Biochemist: The target is 5-hydroxyisourate hydrolase from Paenibacillaceae.

Target sequence: MSGRLTTHVLDLSRGIPATGLTLQLWKLTDGISKLLCEEVTNNDGRLNAPLLEGREMEAGCYELLFMVGDYYRRADAKASADTQREMSFFLEQIPIRFHIESSMQHYHVPLLVAPGGYSTYRGS

Starting nanobody: QLQLVESGGGLVQAGGSLRLSCTASGSHEVQGWFRQGPGKEREFVAYIIVVNGRTYYADSVKGRFTISRDNAKNTLYLQMNSLKSEDTAVYYCAAFTLSPESAFVWGKGTRVTVSS

A model of the two together, with the target as the first chain:
């Protein structure tokens, strides 16, 4: 039975799941990046399905790219549409590059994010 | 299941110090402190990742507050030094795991009042 790749995003500054956050999964082979999928987190800060499962679960080098600037821009309810469009954040995108060693293992790569910093680790 | 109990709140003079404690009754991967001042929304203060001890602080408390854990007692601490009147708030302990089954668990809060 093959493993799975999953993620979970927490908006640390508010202590809530990061709802509606866009993320991309890339596979990196010999210096070439290939986009595998683009997903948006649900109300729990998760995806409705694993990022990889079954035959798509392959060993290799991957990168998750989290579009945190767009997420924060939408969350600023006090700003006008023009101001929201022009806002910039210290962290606009967060790349997390990791290795899947075995297609038979489960990999959970969560993101704890605030405008000025983030954490990740291999979760359970 | 997982329960969090805070203690250590009280009245303190500006410039003073106070240590908050939070005892957990179960397993978790991240613990932290949040606070809610009068008429304000709840805001992040600090967190610690249990497995590696890495800590992060809100800019407003960096250099004044220290978060730590006693793993044997499953207890989270917040050492608050150089307190200011703007630190007056109800302080909440929070815990969560980022596993698919996780949710935030909140304590009931402990009140800190900083008098000038």
């Amino acid at each position: 039975m093959s493993g799975r790749l999953t993620t979970h995003v927490l908006d640390l500054s508010r202590g809530i799941p990061a709802t509606g956050l866009t993320l991309q999964l890339w596979k990196l082979t010999d210096g070439i990046s290939k986009l595998l999928c683009e997903e948006v987190t649900n109300n729990d800060g998760r995806l409705n399905a694993p990022l990889l499962e079954g035959r798509e679960m392959e060993a290799g080098c991957y990168e998750l790219l989290f579009m945190v600037g767009d997420y924060y821009r939408r969350a600023d309810a006090k700003a006008s549409a023009d101001t929201q469009r022009e806002m910039s954040f210290f962290l606009e995108q967060i790349p997390i590059r990791f290795h899947i060693e075995s297609s038979m293992q489960h990999y959970h790569v969560p993101l704890l994010v605030a405008p000025g910093g983030y954490s990740t680790y291999r979760g359970s | 299941q997982l329960q969090l109990v805070e203690s250590g709140g009280g009245l303190v003079q500006a410039g003073g110090s106070l240590r908050l404690s939070c005892t957990a009754s179960g397993s978790h991967e991240v613990q932290g402190w949040f606070r809610q001042g009068p008429g304000k929304e709840r805001e992040f203060v600090a967190y610690i990742i249990v497995v590696n001890g890495r800590t992060y602080y809100a800019d407003s408390v960096k250099g004044r507050f220290t978060i730590s854990r006693d793993n044997a007692k499953n207890t989270l601490y917040l050492q608050m030094n150089s307190l200011k009147s703007e630190d007056t708030a109800v302080y909440y302990c929070a815990a969560f795991t980022l596993s698919p089954e996780s949710a935030f668990v909140w304590g009931k809060g402990t009140r800190v009042t900083v008098s000038s």

Structural biologist: Every structure and binding change here is a computer prediction, not a laboratory measurement.

Biochemist: Numbering sequentially along each chain, what happens with the binder edits isoleucine 49 to proline and proline 100 to lysine?

Structural biologist: Ile49 grazes target Ser119, and Pro100's backbone hydrogen-bonds to target Arg46. The variant comes out behind the starting design in the prediction. It has no reliable placement, so its contacts are unknown. Proline may distort the backbone at 49, or lysine may repel Arg46.

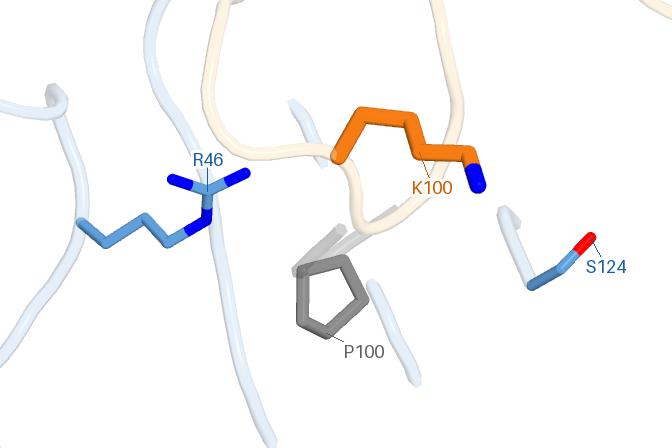
Proline 100 to lysine, overlaid on the earlier pose near target Arg46 and Ser124, with the old side chain gray, the new orange and target residues blue. The close-ups each come from a single predicted structure, whose polar contacts are dashed; the text follows the consensus of the predictions, so the two can differ.

Biochemist: What about arginine 54 to glycine with leucine 98 to aspartate?

Structural biologist: Arg54 only brushes target Ser119. Leu98 rests against target Pro110, Leu112 and Tyr121, with backbone hydrogen bonds to His8 and His108. This pair comes out ahead in the prediction and becomes the current lead. Gly54 has no lasting contact, Asp98 forms a salt bridge with target Arg46, and binder Val30 gains target Tyr121. Charge pairing plausibly helps, though either edit could be responsible.

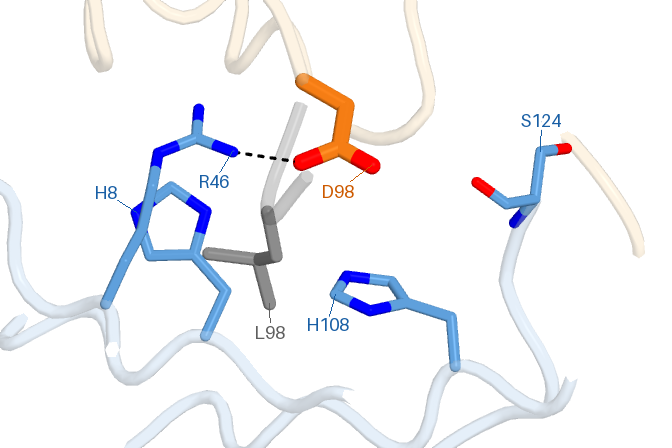
Leucine 98 to aspartate near target His8, Arg46 and His108, with the old binder overlaid on the new pose.

Biochemist: And tyrosine 47 to leucine?

Structural biologist: Tyr47 lies against target Leu12, Leu112 and Ser119, and hydrogen-bonds to that serine. In the prediction, leucine comes out behind. It retains only Leu12, and binder Phe104 loses target Leu10, although binder Asp98 gains hydrogen bonds to target His8 and His108. The site probably suits a ring that combines packing with a polar group.

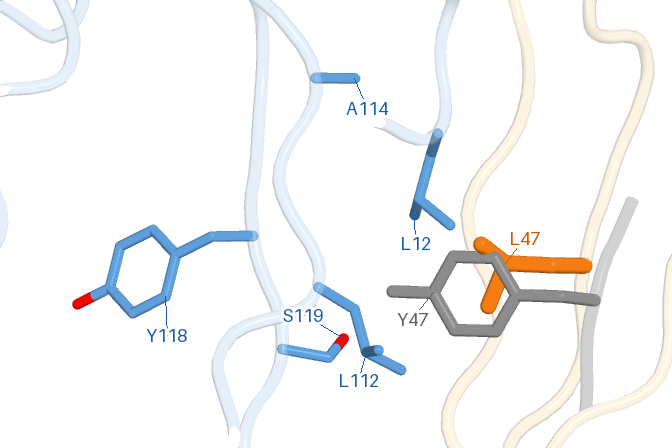
Tyrosine 47 to leucine beside target Leu12, Leu112 and Ser119.

Biochemist: Suppose tyrosine 47 to leucine comes with glutamate 29 to aspartate?

Structural biologist: Tyr47 has those same contacts, while Glu29 leans on target Tyr121 and hydrogen-bonds to it and to Ser124's backbone. The combination comes out behind in the prediction. Leu47 touches target Leu12 and Leu112 but lacks the Ser119 bond, and the shorter Asp29 scarcely reaches its partners. Lost hydrogen bonds are a likely cost.

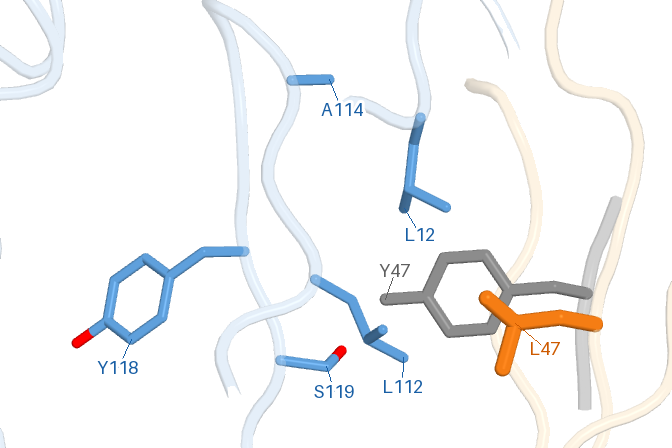
Tyrosine 47 to leucine in the paired variant, with target Leu12, Leu112 and Ser119.

Biochemist: How does tyrosine 47 to glutamine fare with phenylalanine 96 to glutamate?

Structural biologist: Tyr47 still meets target Leu12, Leu112 and Ser119, and Phe96 sits against target His8 and Leu10. This variant comes out far behind in the prediction, with no dependable binding position. Removing both rings and placing a charge beside Leu10 probably suits this greasy surface poorly.

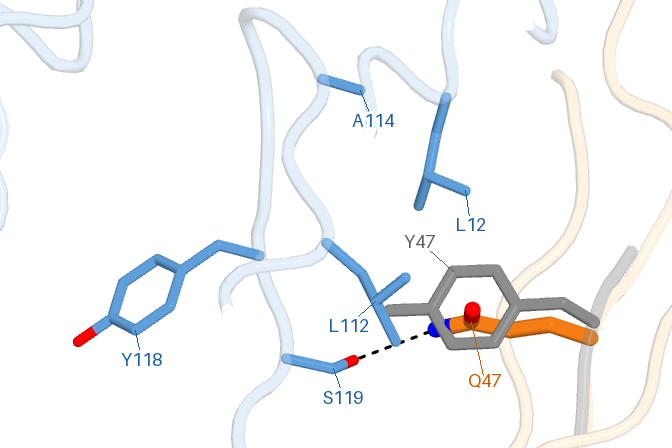
Tyrosine 47 to glutamine near target Leu12, Leu112 and Ser119.

Biochemist: What of tyrosine 47 to histidine with tyrosine 56 to leucine?

Structural biologist: Tyr47's contacts are as before. Tyr56 covers target Ala114 and Gly117 and hydrogen-bonds to the backbones of Pro115 and Gly117. Together the edits come out ahead in the prediction, and both are kept. His47 preserves the packing with target Leu12 and Leu112 and the Ser119 bond. Leu56 meets target Gly117 and Tyr118, and binder Asp98 gains a hydrogen bond to target His8. Histidine seems to fill tyrosine's role while leucine finds a new nonpolar contact.

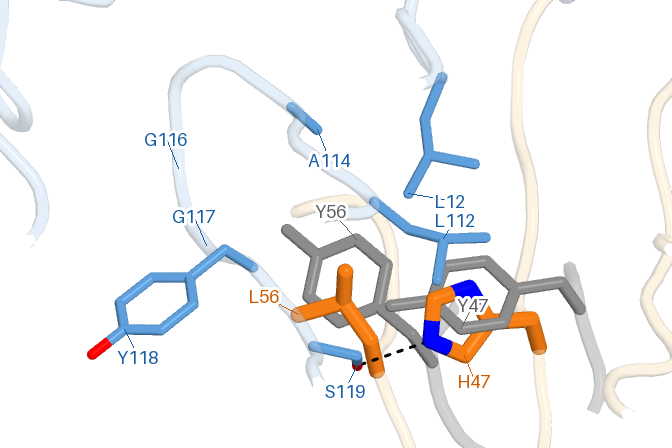
Tyrosine 47 to histidine and tyrosine 56 to leucine, with target Leu12, Leu112, Gly117, Tyr118 and Ser119.

Biochemist: And glutamate 29 to aspartate with histidine 47 to tyrosine?

Structural biologist: Glu29 hydrogen-bonds to target Tyr121 and Ser124, and His47 holds target Leu12, Leu112 and Ser119. The prediction puts the variant about level, so the current lead stays. Asp29 loses those bonds, while Tyr47 bonds to both the side chain and backbone of Ser119. Binder Phe44, Ile49 and Val51 gain packing, and Leu56 and Phe96 lose some. Gains and losses may cancel.

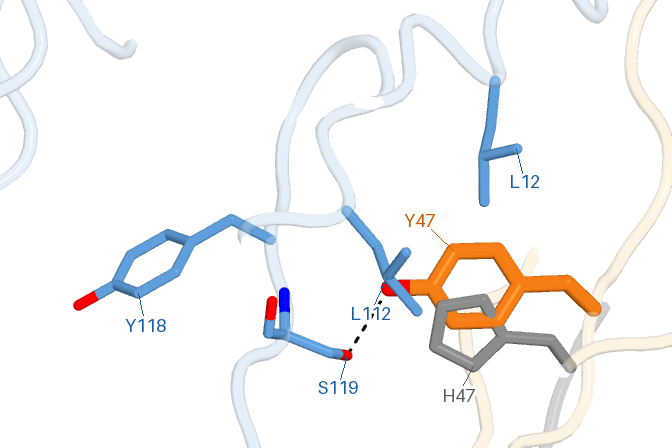
Histidine 47 to tyrosine beside target Leu12, Leu112 and Ser119.

Biochemist: What happens with leucine 56 to tyrosine and alanine 103 to glycine?

Structural biologist: Leu56 contacts target Gly117 and Tyr118, while Ala103 skims target His8 and Leu10. The pair comes out behind in the prediction. Tyr56 touches target Leu12 and Gly117, bonding to the latter's backbone, but misses Tyr118. Gly103 makes no persistent contact, and binder Phe96 and Phe104 lose target Leu112 and Ile16, respectively. The lost packing may outweigh the new bond.

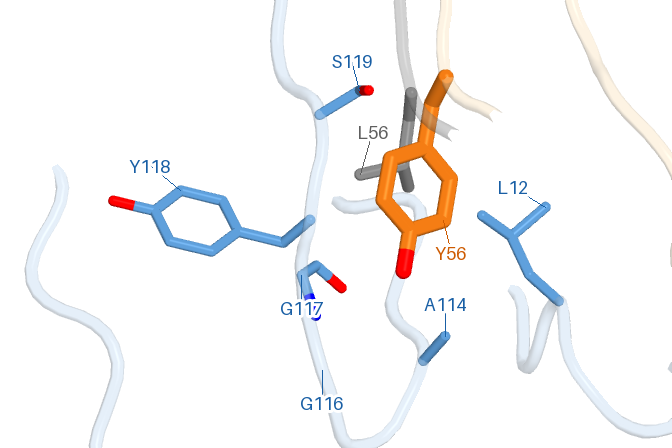
Leucine 56 to tyrosine in the paired variant, near target Leu12, Gly117 and Tyr118.

Biochemist: And leucine 56 to tyrosine alone?

Structural biologist: Leu56 again starts against target Gly117 and Tyr118. By itself, tyrosine comes out behind in the prediction. It touches Gly117 and bonds to its backbone, but Tyr118 is lost, as are binder Phe96's contact with target Leu112 and binder Asp98's bond to target His8. This isolates a preference for leucine, perhaps because it fits better against Tyr118.

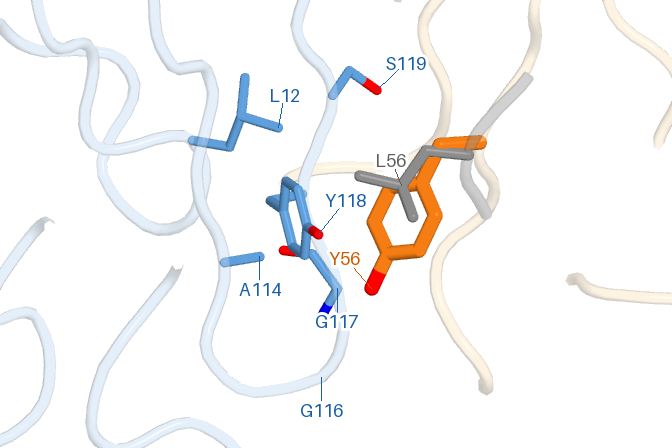
Leucine 56 to tyrosine beside target Gly117 and Tyr118.

Biochemist: What does phenylalanine 96 to leucine do?

Structural biologist: Phe96 now spans target Leu10, Leu12 and Leu112. Leucine comes out ahead in the prediction and joins the current lead. It touches only Leu10, while binder Asp98 loses its bond to target His8 and binder Phe104 loses target Ile16. The contacts don't explain this gain.

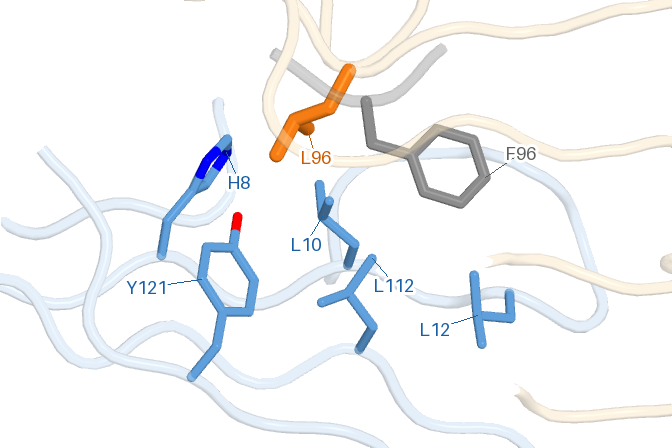
Phenylalanine 96 to leucine among target Leu10, Leu12 and Leu112.

Biochemist: How about leucine 56 to threonine with threonine 97 to glutamate?

Structural biologist: Leu56 lies on target Gly117 and Tyr118, whereas Thr97 has no regular partner on the target. In the prediction this variant comes out far behind, and it cannot be placed with confidence. Threonine may offer too little nonpolar surface, or glutamate may unsettle the binder's loop.

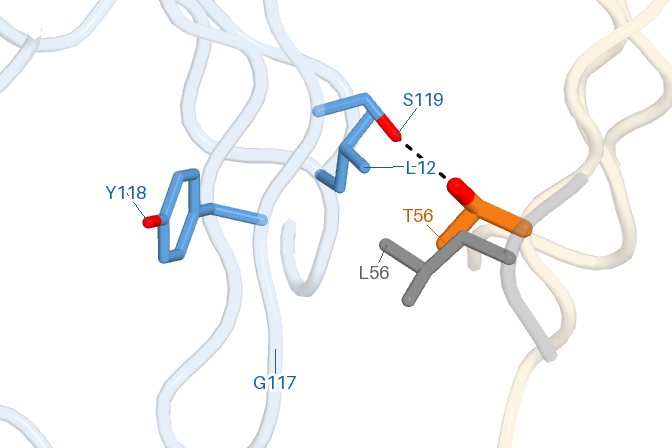
Leucine 56 to threonine near target Gly117 and Tyr118.

Biochemist: And leucine 96 to isoleucine with alanine 103 to leucine?

Structural biologist: Both old residues touch target Leu10, and Ala103 also meets target Pro17. The variant comes out behind in the prediction. Ile96 reaches target Leu10 and Leu112, Leu103 meets target His8 and Pro17, and binder Phe104 regains target Ile16. That added packing doesn't account for the result, though the different branching or extra bulk might strain the loop.

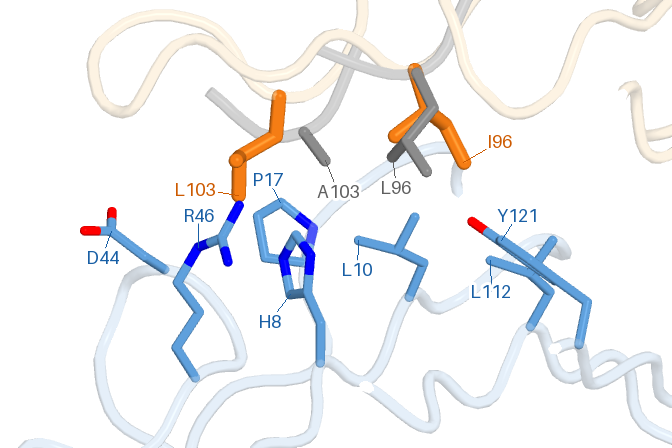
Alanine 103 to leucine and leucine 96 to isoleucine, with target His8, Leu10, Pro17 and Leu112.

Biochemist: What about glutamate 101 to glutamine with alanine 103 to glycine?

Structural biologist: Glu101 just reaches target Asp44, and Ala103 rests on target Leu10 and Pro17. These edits come out ahead in the prediction, and both carry forward. Gln101's backbone hydrogen-bonds to target Arg46, binder Ser102 settles against Asp44, and Gly103 only grazes alanine's former partners. Removing a negative charge near Asp44 may ease repulsion, and glycine may let the loop adjust, but their effects aren't separated.

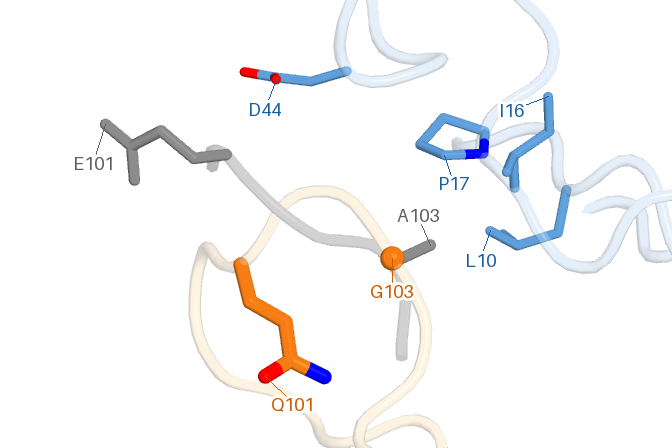
Alanine 103 to glycine and glutamate 101 to glutamine, with target Leu10, Pro17 and Asp44.

Biochemist: How do serine 99 to isoleucine and phenylalanine 104 to serine fare?

Structural biologist: Ser99 brushes target Arg46, while Phe104 covers target Leu10, Leu12, Gly15 and Leu112. The pair comes out far behind in the prediction. Ile99 stays marginal and Ser104 hardly reaches Leu10 and Gly15, although binder Asp98 gains hydrogen bonds to target His8 and His108. Taking the ring off that hydrophobic patch is the likelier cause.

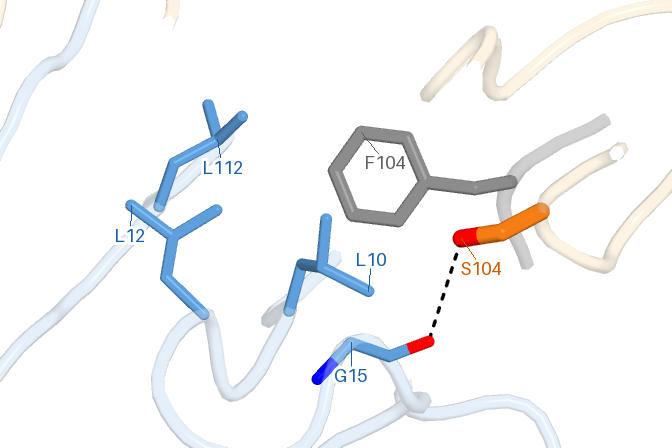
Phenylalanine 104 to serine beside target Leu10, Leu12, Gly15 and Leu112.

Biochemist: And glutamine 31 to methionine?

Structural biologist: Gln31 has no consistent contact with the target. The edit comes out about even in the prediction and isn't kept. Met31 finds no partner either, which probably explains the indifference.

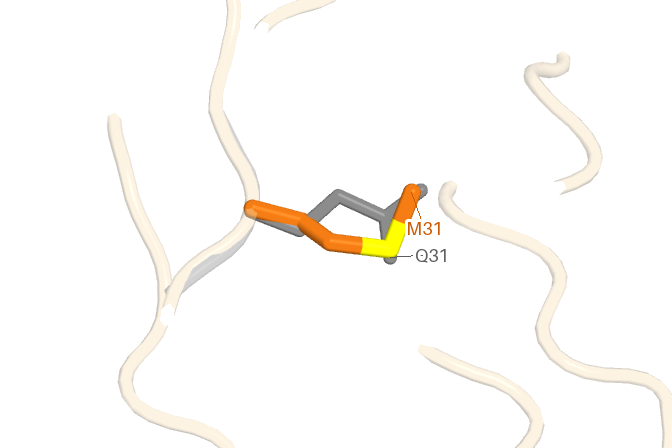
Glutamine 31 to methionine, with no target residue close enough to draw.

Biochemist: What about proline 100 to glutamate?

Structural biologist: Pro100 now only skims target Arg46. The prediction leaves this variant roughly level, so proline stays. Glu100 also just grazes Arg46 and forms no salt bridge, suggesting that a nearby opposite charge isn't enough.

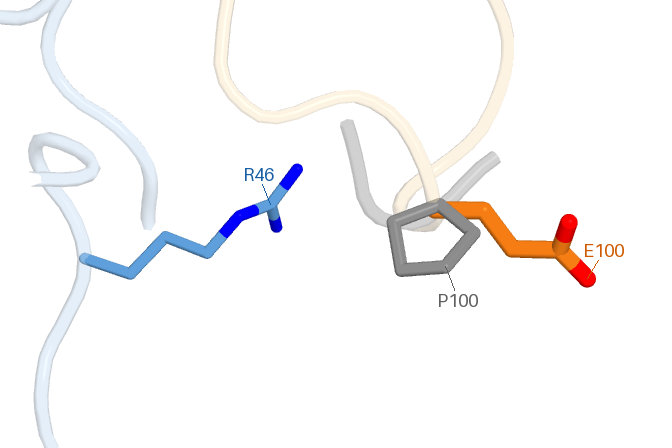
Proline 100 to glutamate near target Arg46.

Biochemist: Which design is best overall?

Structural biologist: The one combining tyrosine 47 to histidine, arginine 54 to glycine, tyrosine 56 to leucine, phenylalanine 96 to leucine, leucine 98 to aspartate, glutamate 101 to glutamine and alanine 103 to glycine. It comes out far ahead of the start in the prediction, with a confidently modelled interface.

Final sequence: QLQLVESGGGLVQAGGSLRLSCTASGSHEVQGWFRQGPGKEREFVAHIIVVNGGTLYADSVKGRFTISRDNAKNTLYLQMNSLKSEDTAVYYCAALTDSPQSGFVWGKGTRVTVSS

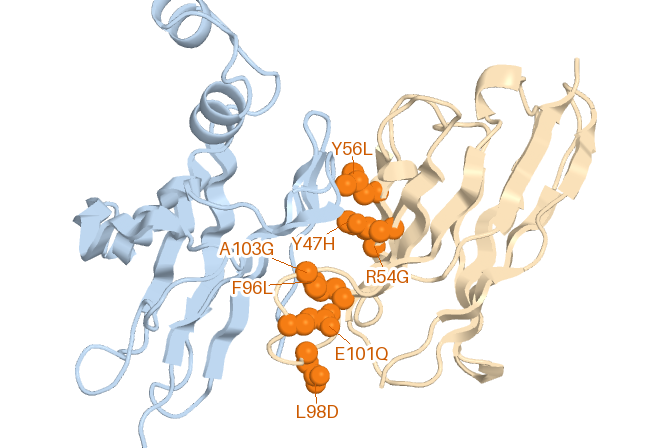
The whole final complex, with the target pale blue, the binder pale orange and side chains that differ from the start as orange spheres.

Biochemist: So what does this target want from a binder?

Structural biologist: The predictions favor nonpolar cover over the target's strand residues Leu10, Leu12, Gly15 and Leu112, supplied by binder Phe104 along with Val30, Phe34, Phe44, Leu96 and Trp106. At binder position 47 they favor a ring that can hydrogen-bond to target Ser119, either histidine or tyrosine. Leucine is preferred over tyrosine at 56, against target Gly117 and Tyr118, and over phenylalanine at 96.

Around that patch, binder Glu29 has the reach to bond with target Tyr121 and Ser124, while binder Ile49 and Val51 lie against Tyr121. Near target Asp44 and Arg46, the favored binder loop carries neutral Gln101 and small Gly103, though they are supported only as a pair. Binder Asp98 also arrives with another edit, and its salt bridge isn't among the final contacts.

The predictions argue against leucine at 47 and, with the caution due to paired edits, against serine at 104, glutamate at 96 or 97, threonine at 56, and proline at 49 with lysine at 100. They also don't reliably reward extra contacts, as isoleucine at 96 with leucine at 103 shows.